# Side-chain changes in a minibinder against a SnoaL-like polyketide cyclase

A phenylalanine on a target loop, contacted by two binder helices at once, was the most distinctive residue of the site. The target was a SnoaL-like polyketide cyclase from Planctomycetaceae, and its partner was a 73-residue minibinder.

Target sequence: MGNTQTATSFMQMVTAGNIQQAYDEYVSDNFIHHNIYYPGDREALLTAMIENHEQFPSKILDIKRTISENDLVMVHSLIKLDTEHDGVAAVHIFRFENDQIAELWDMTQAIDLDSPNENGLI

Starting binder sequence: SEDERRLREFMKKVADEAVKIMKEDPELTLKEAGEMAIEKLRDEGYEEEAELVKRIPRALQYFIEALLKYALV

All structures and binding effects were model predictions, and experiments might show otherwise. Each round was compared with the parent sequence, meaning the best design up to that point.

## Round 1: V19A

Binder Val19, in helix 1, rested against target Gln55 and Phe56, with a backbone hydrogen bond to Gln55. Carrying V19A, the modelled complex appeared far more stable than that of the parent sequence, and the change was kept.

Ala19 retained both neighbours without the hydrogen bond, while binder Lys23 gained salt bridges to target Glu51 and Glu54. The smaller side chain probably let the helix settle more comfortably against the target.

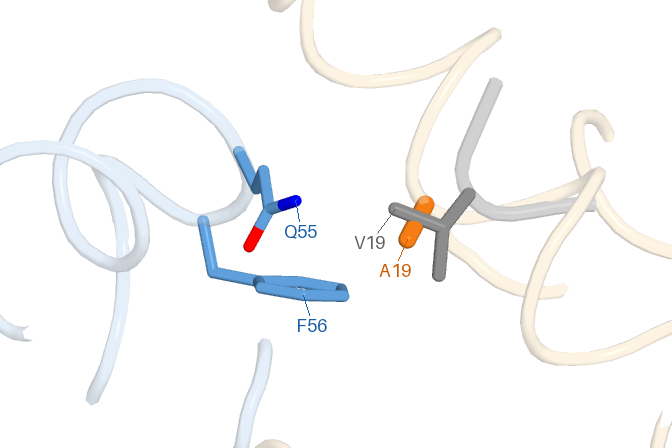
V19A beside target Gln55 and Phe56, with the old side chain gray, the new one orange and target residues blue. The close-ups each come from a single predicted structure, whose polar contacts are dashed; the discussion ignores those that don't recur across predictions.

## Round 2: P26E+Q61R+K69A

Binder loop residue Pro26 touched target Pro57. In helix 4, Gln61 hydrogen-bonded to the target backbone at Ile111 and Leu113, and binder Lys69 lay against target Tyr37. With P26E+Q61R+K69A, the design was predicted to be a far poorer binder than the parent sequence, and it was discarded.

No reliable binding arrangement emerged, so contacts could not explain the loss or assign it to one change.

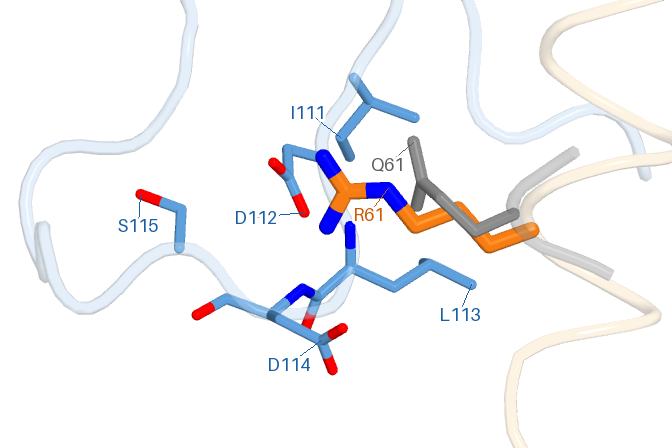
Q61R overlaid on the earlier design's pose, near target Ile111 through Ser115.

## Round 3: L60R+Q61Y

In binder helix 4, Leu60 leaned on target Leu113, while Gln61 touched target Asp112 and bonded to the backbone on either side. The predicted effect of L60R+Q61Y was to boost binding, and both changes were carried forward.

Arg60 formed a salt bridge with target Asp86, and Tyr61 covered target Ala110, Ile111 and Asp112. Binder Arg58 also paired with that last aspartate. Charge pairing and a broad aromatic surface plausibly outweighed the lost hydrogen bonds, although neither change was tested alone.

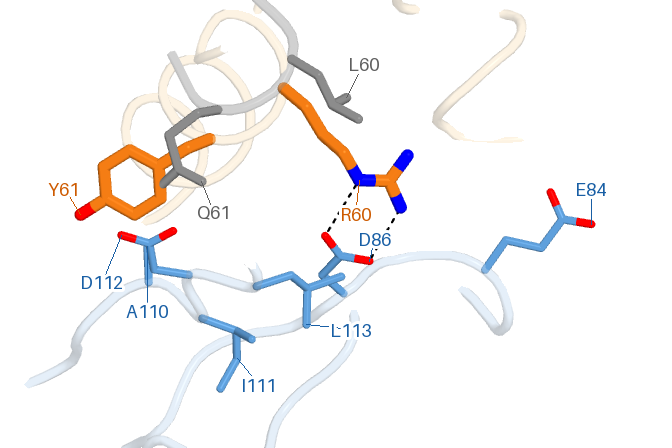
L60R+Q61Y with target Asp86, Ala110, Ile111, Asp112 and Leu113.

## Round 4: M22F

Met22, in binder helix 1, contacted target Phe56. The computed verdict on M22F was a loss, and methionine stayed.

Phe22 still met the target ring, but binder Lys23 lost both salt bridges and binder Leu30 parted from target His85. The rigid, bulky side chain may have displaced its neighbours.

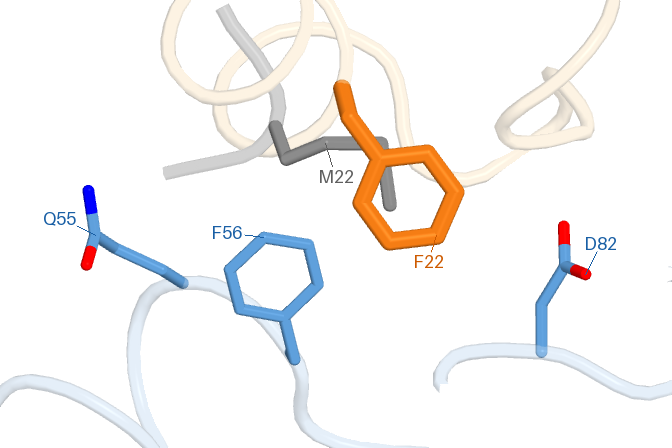
M22F near target Gln55, Phe56 and Asp82.

## Round 5: A19S+L68Y

Binder Ala19 touched target Phe56, and Leu68 in helix 4 lay across target Val88, Thr108, Gln109 and Ala110. Following A19S+L68Y, predicted binding was sharply reduced, and the pair was dropped.

Ser19 hydrogen-bonded to target Gln55, while Tyr68 shifted toward target Ile79 and Lys80 and bonded to the backbone of Leu81. Binder Lys23 lost its salt bridges. The new hydrogen bonds apparently did not repay the rearrangement, for which either change could have been responsible.

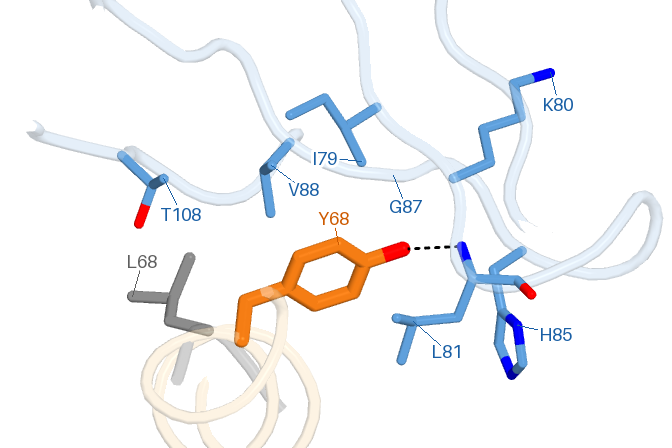
L68Y among target Ile79, Lys80, Leu81, Gly87 and Val88.

## Round 6: I64Q

Ile64, in binder helix 4, sat against target Asp86 and Ala110. The model indicated improved binding for I64Q, which entered the parent sequence.

Gln64 stayed beside target Asp86 and added a hydrogen bond to His85. An amide probably suited these polar neighbours better than a hydrocarbon, which can shield them from water without offering a bond in return.

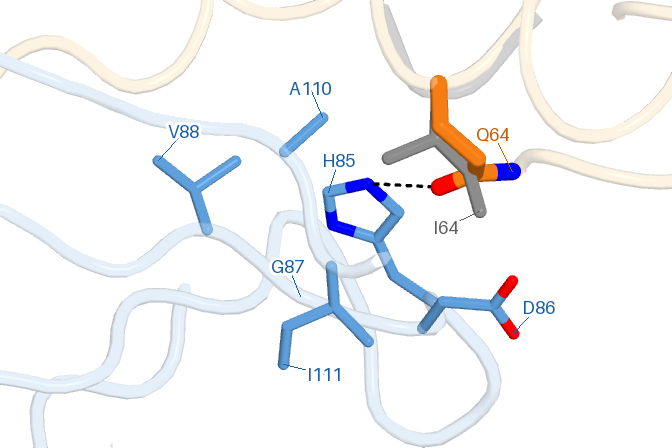
I64Q beside target His85, Asp86 and Ala110.

## Round 7: M22A+L30V+Q64E

Binder Met22 touched target Phe56, Leu30 in helix 2 met target Leu81 and His85, and binder Gln64 bonded to that histidine. With M22A+L30V+Q64E, the predicted complex appeared more stable than that of the parent sequence, and all three were retained.

Ala22 still reached target Phe56, and Val30 added that ring to its contacts while preserving a backbone hydrogen bond to target Asp82. Glu64 maintained the histidine bond. Smaller residues may have fitted better around the ring, but the individual contributions were not separated.

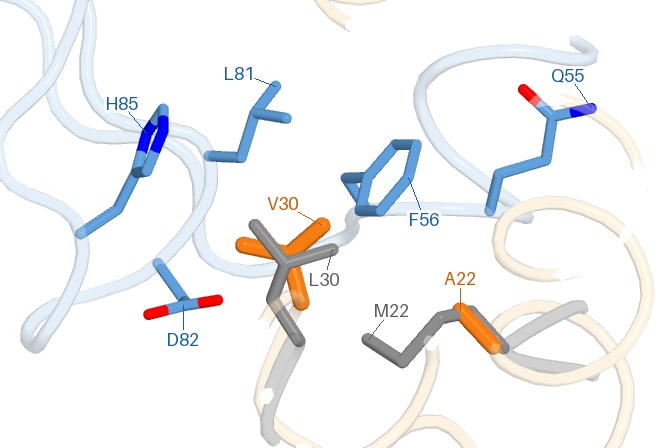
M22A+L30V around target Phe56, Leu81, Asp82 and His85.

## Round 8: T29V

Thr29, in a binder loop, lay alongside target Asp82 and Glu84. In essence, T29V left predicted binding as it was, and it was not adopted.

Val29 touched the same residues. Because valine resembles threonine in shape, this suggested that the hydroxyl added little.

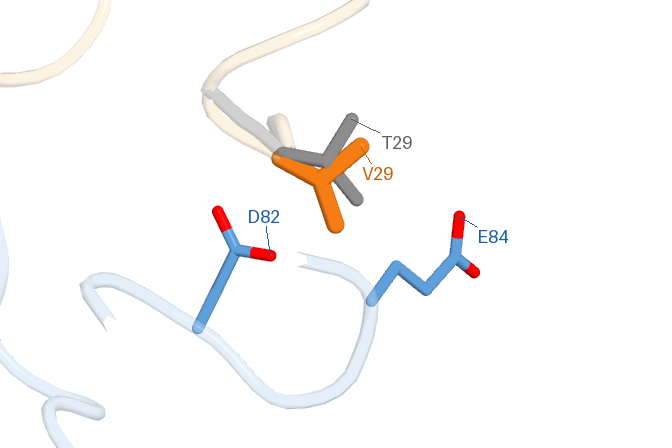
T29V next to target Asp82 and Glu84.

## Round 9: L72W

Leu72, in the binder's C-terminal tail, nestled among target Tyr38, Ala48, Met49 and Asn52. L72W gave a design expected to bind more poorly than the parent sequence, so leucine remained.

Trp72 reached target Leu45 and made a backbone hydrogen bond to Lys59, but left Asn52. Binder Val73 lost its backbone bond to target His92. Accommodating the large indole probably pulled the tail out of position.

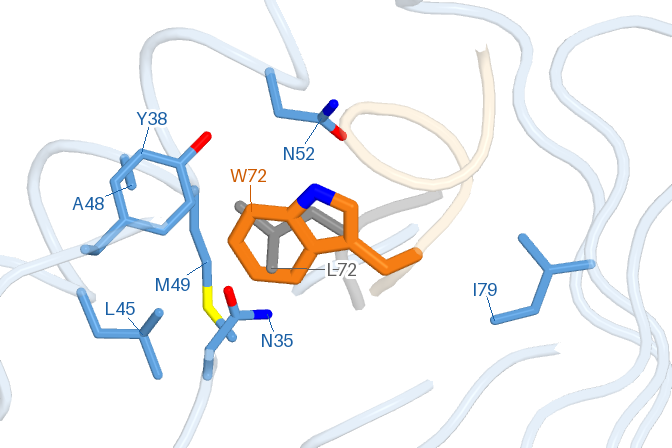
L72W among target Tyr38, Leu45, Ala48, Met49 and Asn52.

## Round 10: L68S

Binder Leu68 spanned target Val88, Thr108, Gln109 and Ala110. For L68S, the predicted verdict was neutral, and the parent sequence stood.

Ser68 touched only target Val88, while binder Tyr70 and Val73 gained contacts with target Leu81 and Val14, respectively. These may have compensated, or the leucine may have contributed less than its footprint implied.

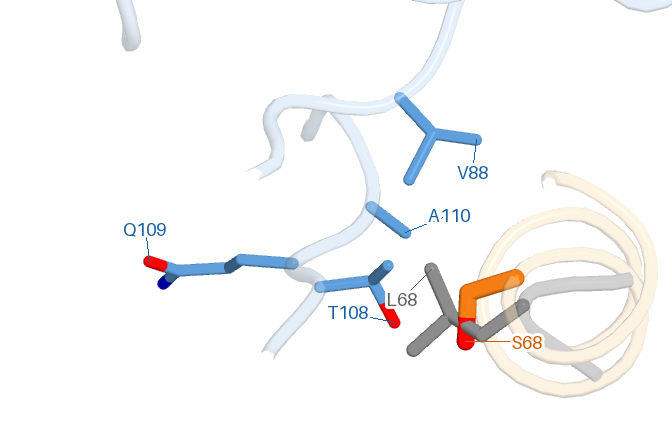
L68S facing target Val88, Thr108, Gln109 and Ala110.

## Round 11: I56N+Y61F+V73I

Binder loop residue Ile56 had no persistent partner on the target, and Tyr61 covered target Ala110 through Asp112. The binder's terminal Val73 touched target Met11 and Ile79. After I56N+Y61F+V73I, computed binding was essentially unaltered, and none was kept.

Asn56 remained unengaged, and Phe61 reproduced the tyrosine's contacts, suggesting that these depended on the ring. Ile73 additionally reached target Val14, Thr15, Lys59 and Leu61. The extra packing brought no net benefit, though opposing effects could have cancelled.

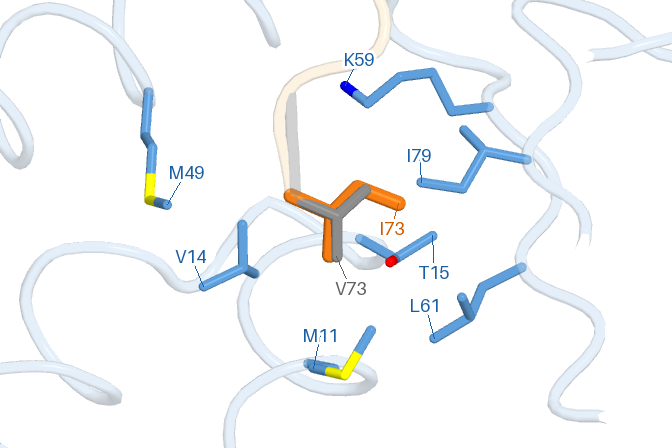
V73I among target Met11, Val14, Thr15, Lys59, Leu61 and Ile79.

## Round 12: K23A

Lys23, in binder helix 1, touched target Gln55 and formed a salt bridge with Glu54. The model returned about the same binding for K23A, and lysine was retained.

Ala23 contacted only target Gln55. The salt bridge seemed to be worth little, as often happens when water competes for both charges.

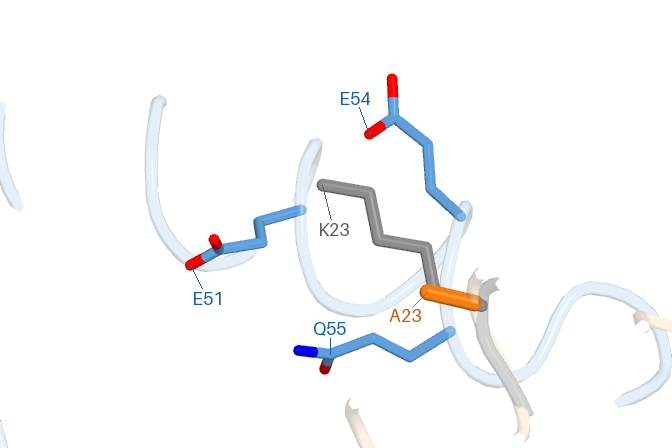
K23A near target Glu51, Glu54 and Gln55.

## Round 13: E64D+L68F+L72K

Binder Glu64 bonded to target His85, binder Leu68 covered the patch around target Val88, and binder Leu72 sat by target Ala48 and Met49. Carrying E64D+L68F+L72K, the modelled complex appeared far less stable than that of the parent sequence, and the set was rejected.

Asp64 kept the hydrogen bond, and Phe68 added target Tyr37. Lys72 left Ala48 and Met49 for a salt bridge with target Asp106, while binder Val73 lost target Met11. Placing a charge in a largely nonpolar pocket was a plausible cost, but the other changes may have contributed.

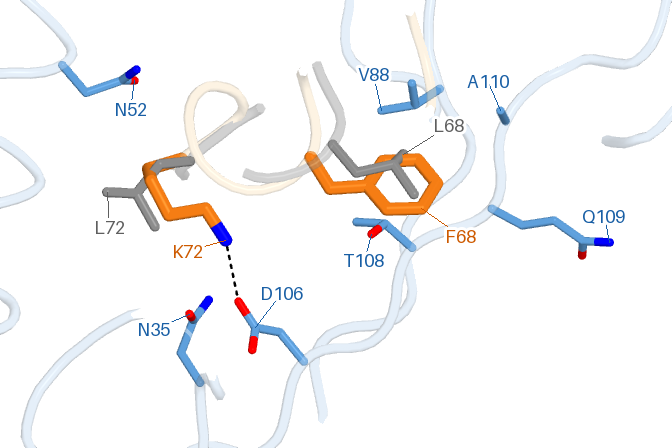
L68F+L72K with target Asn52, Val88, Asp106 and Thr108.

## Round 14: K69F

Lys69, in binder helix 4, rested on target Tyr37. What K69F did in the prediction was reduce binding greatly, so it was set aside.

Phe69 contacted both Tyr37 and Tyr38 of the target, and binder Leu72 lost its contact with the latter. The new ring may have competed with the tail for this tyrosine, whereas the flexible lysine left room.

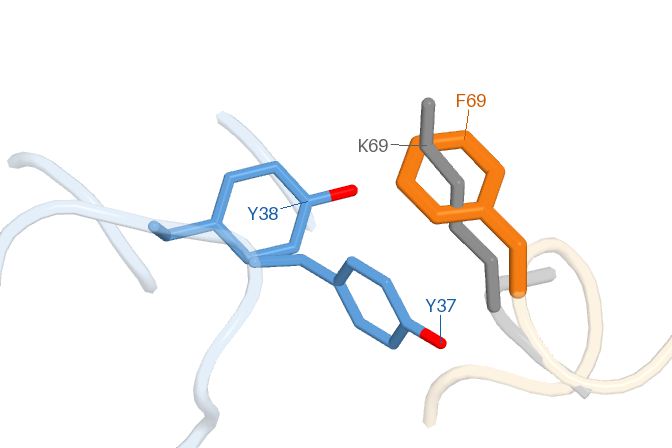
K69F beside target Tyr37 and Tyr38.

## Round 15: K23R

Binder Lys23 paired with target Glu54 and lay against Gln55. With K23R, the binder was predicted to be on par with the parent sequence, which stayed unchanged.

Arg23 preserved these interactions, and binder Tyr70 gained contact with target Leu81. Together with the alanine result, this pointed to a tolerant position.

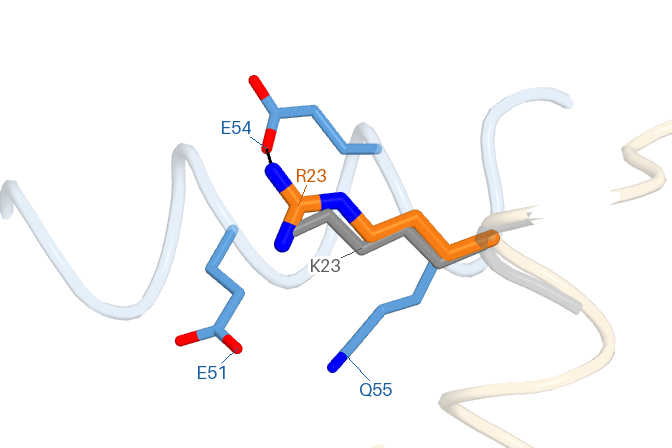
K23R alongside target Glu51, Glu54 and Gln55.

## Round 16: T29K+A71R

Binder Thr29 bordered target Asp82 and Glu84, while Ala71 in the tail touched target Ile79 and Val88. The computed verdict on T29K+A71R was a loss, and neither change was taken forward.

Lys29 kept the same neighbours without forming a salt bridge. Arg71 extended to target Thr108 and paired with Asp106. That pairing may not have repaid the cost of stripping water from arginine among nonpolar residues, although A71R was not tested alone.

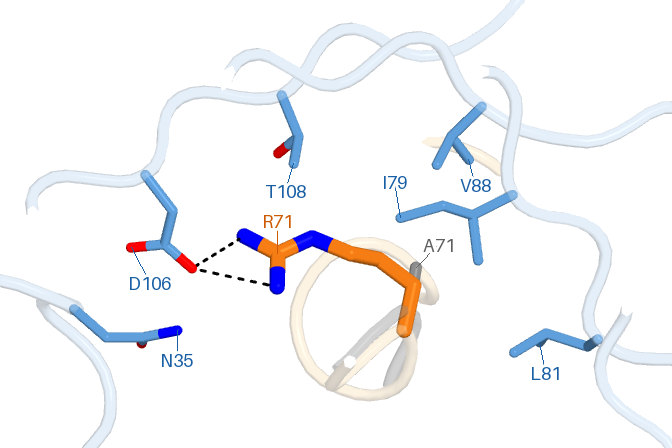
A71R among target Ile79, Val88, Asp106 and Thr108.

## The design carrying V19A+M22A+L30V+L60R+Q61Y+I64E

The best design overall came from round 7 and was predicted to bind far better than the start, with a confidently modelled interface.

Final binder sequence: SEDERRLREFMKKVADEAAKIAKEDPELTVKEAGEMAIEKLRDEGYEEEAELVKRIPRARYYFEEALLKYALV

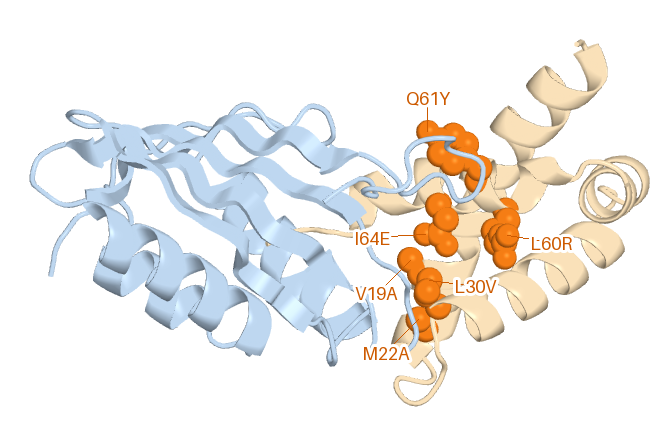
The whole final complex, with the target pale blue, the binder pale orange and side chains that differ from the start as orange spheres.

The predictions favored compact nonpolar residues around target Phe56, supplied by binder Ala19, Ala22 and Val30. Along binder helix 4, they favored a hydrogen-bonding glutamine or glutamate at position 64, facing target His85, and an aromatic ring at 61, over target Ala110 through Asp112. That ring arrived together with binder Arg60, whose salt bridge did not persist in the final interface.

At the binder's C-terminal end, the preferred arrangement placed Lys69 against target Tyr37, followed in the tail by a small residue at 71, leucine at 72 and a branched nonpolar residue at 73, whose backbone bonded to target His92. Binder position 23 tolerated alanine or arginine, 29 tolerated valine and 68 tolerated serine.

The predictions disfavored aromatic bulk at binder positions 22, 69 and 72. On the weaker evidence of combined changes, they also argued against aromatic residues at 68 and positive charges at 71 or 72, even when those charges reached target Asp106.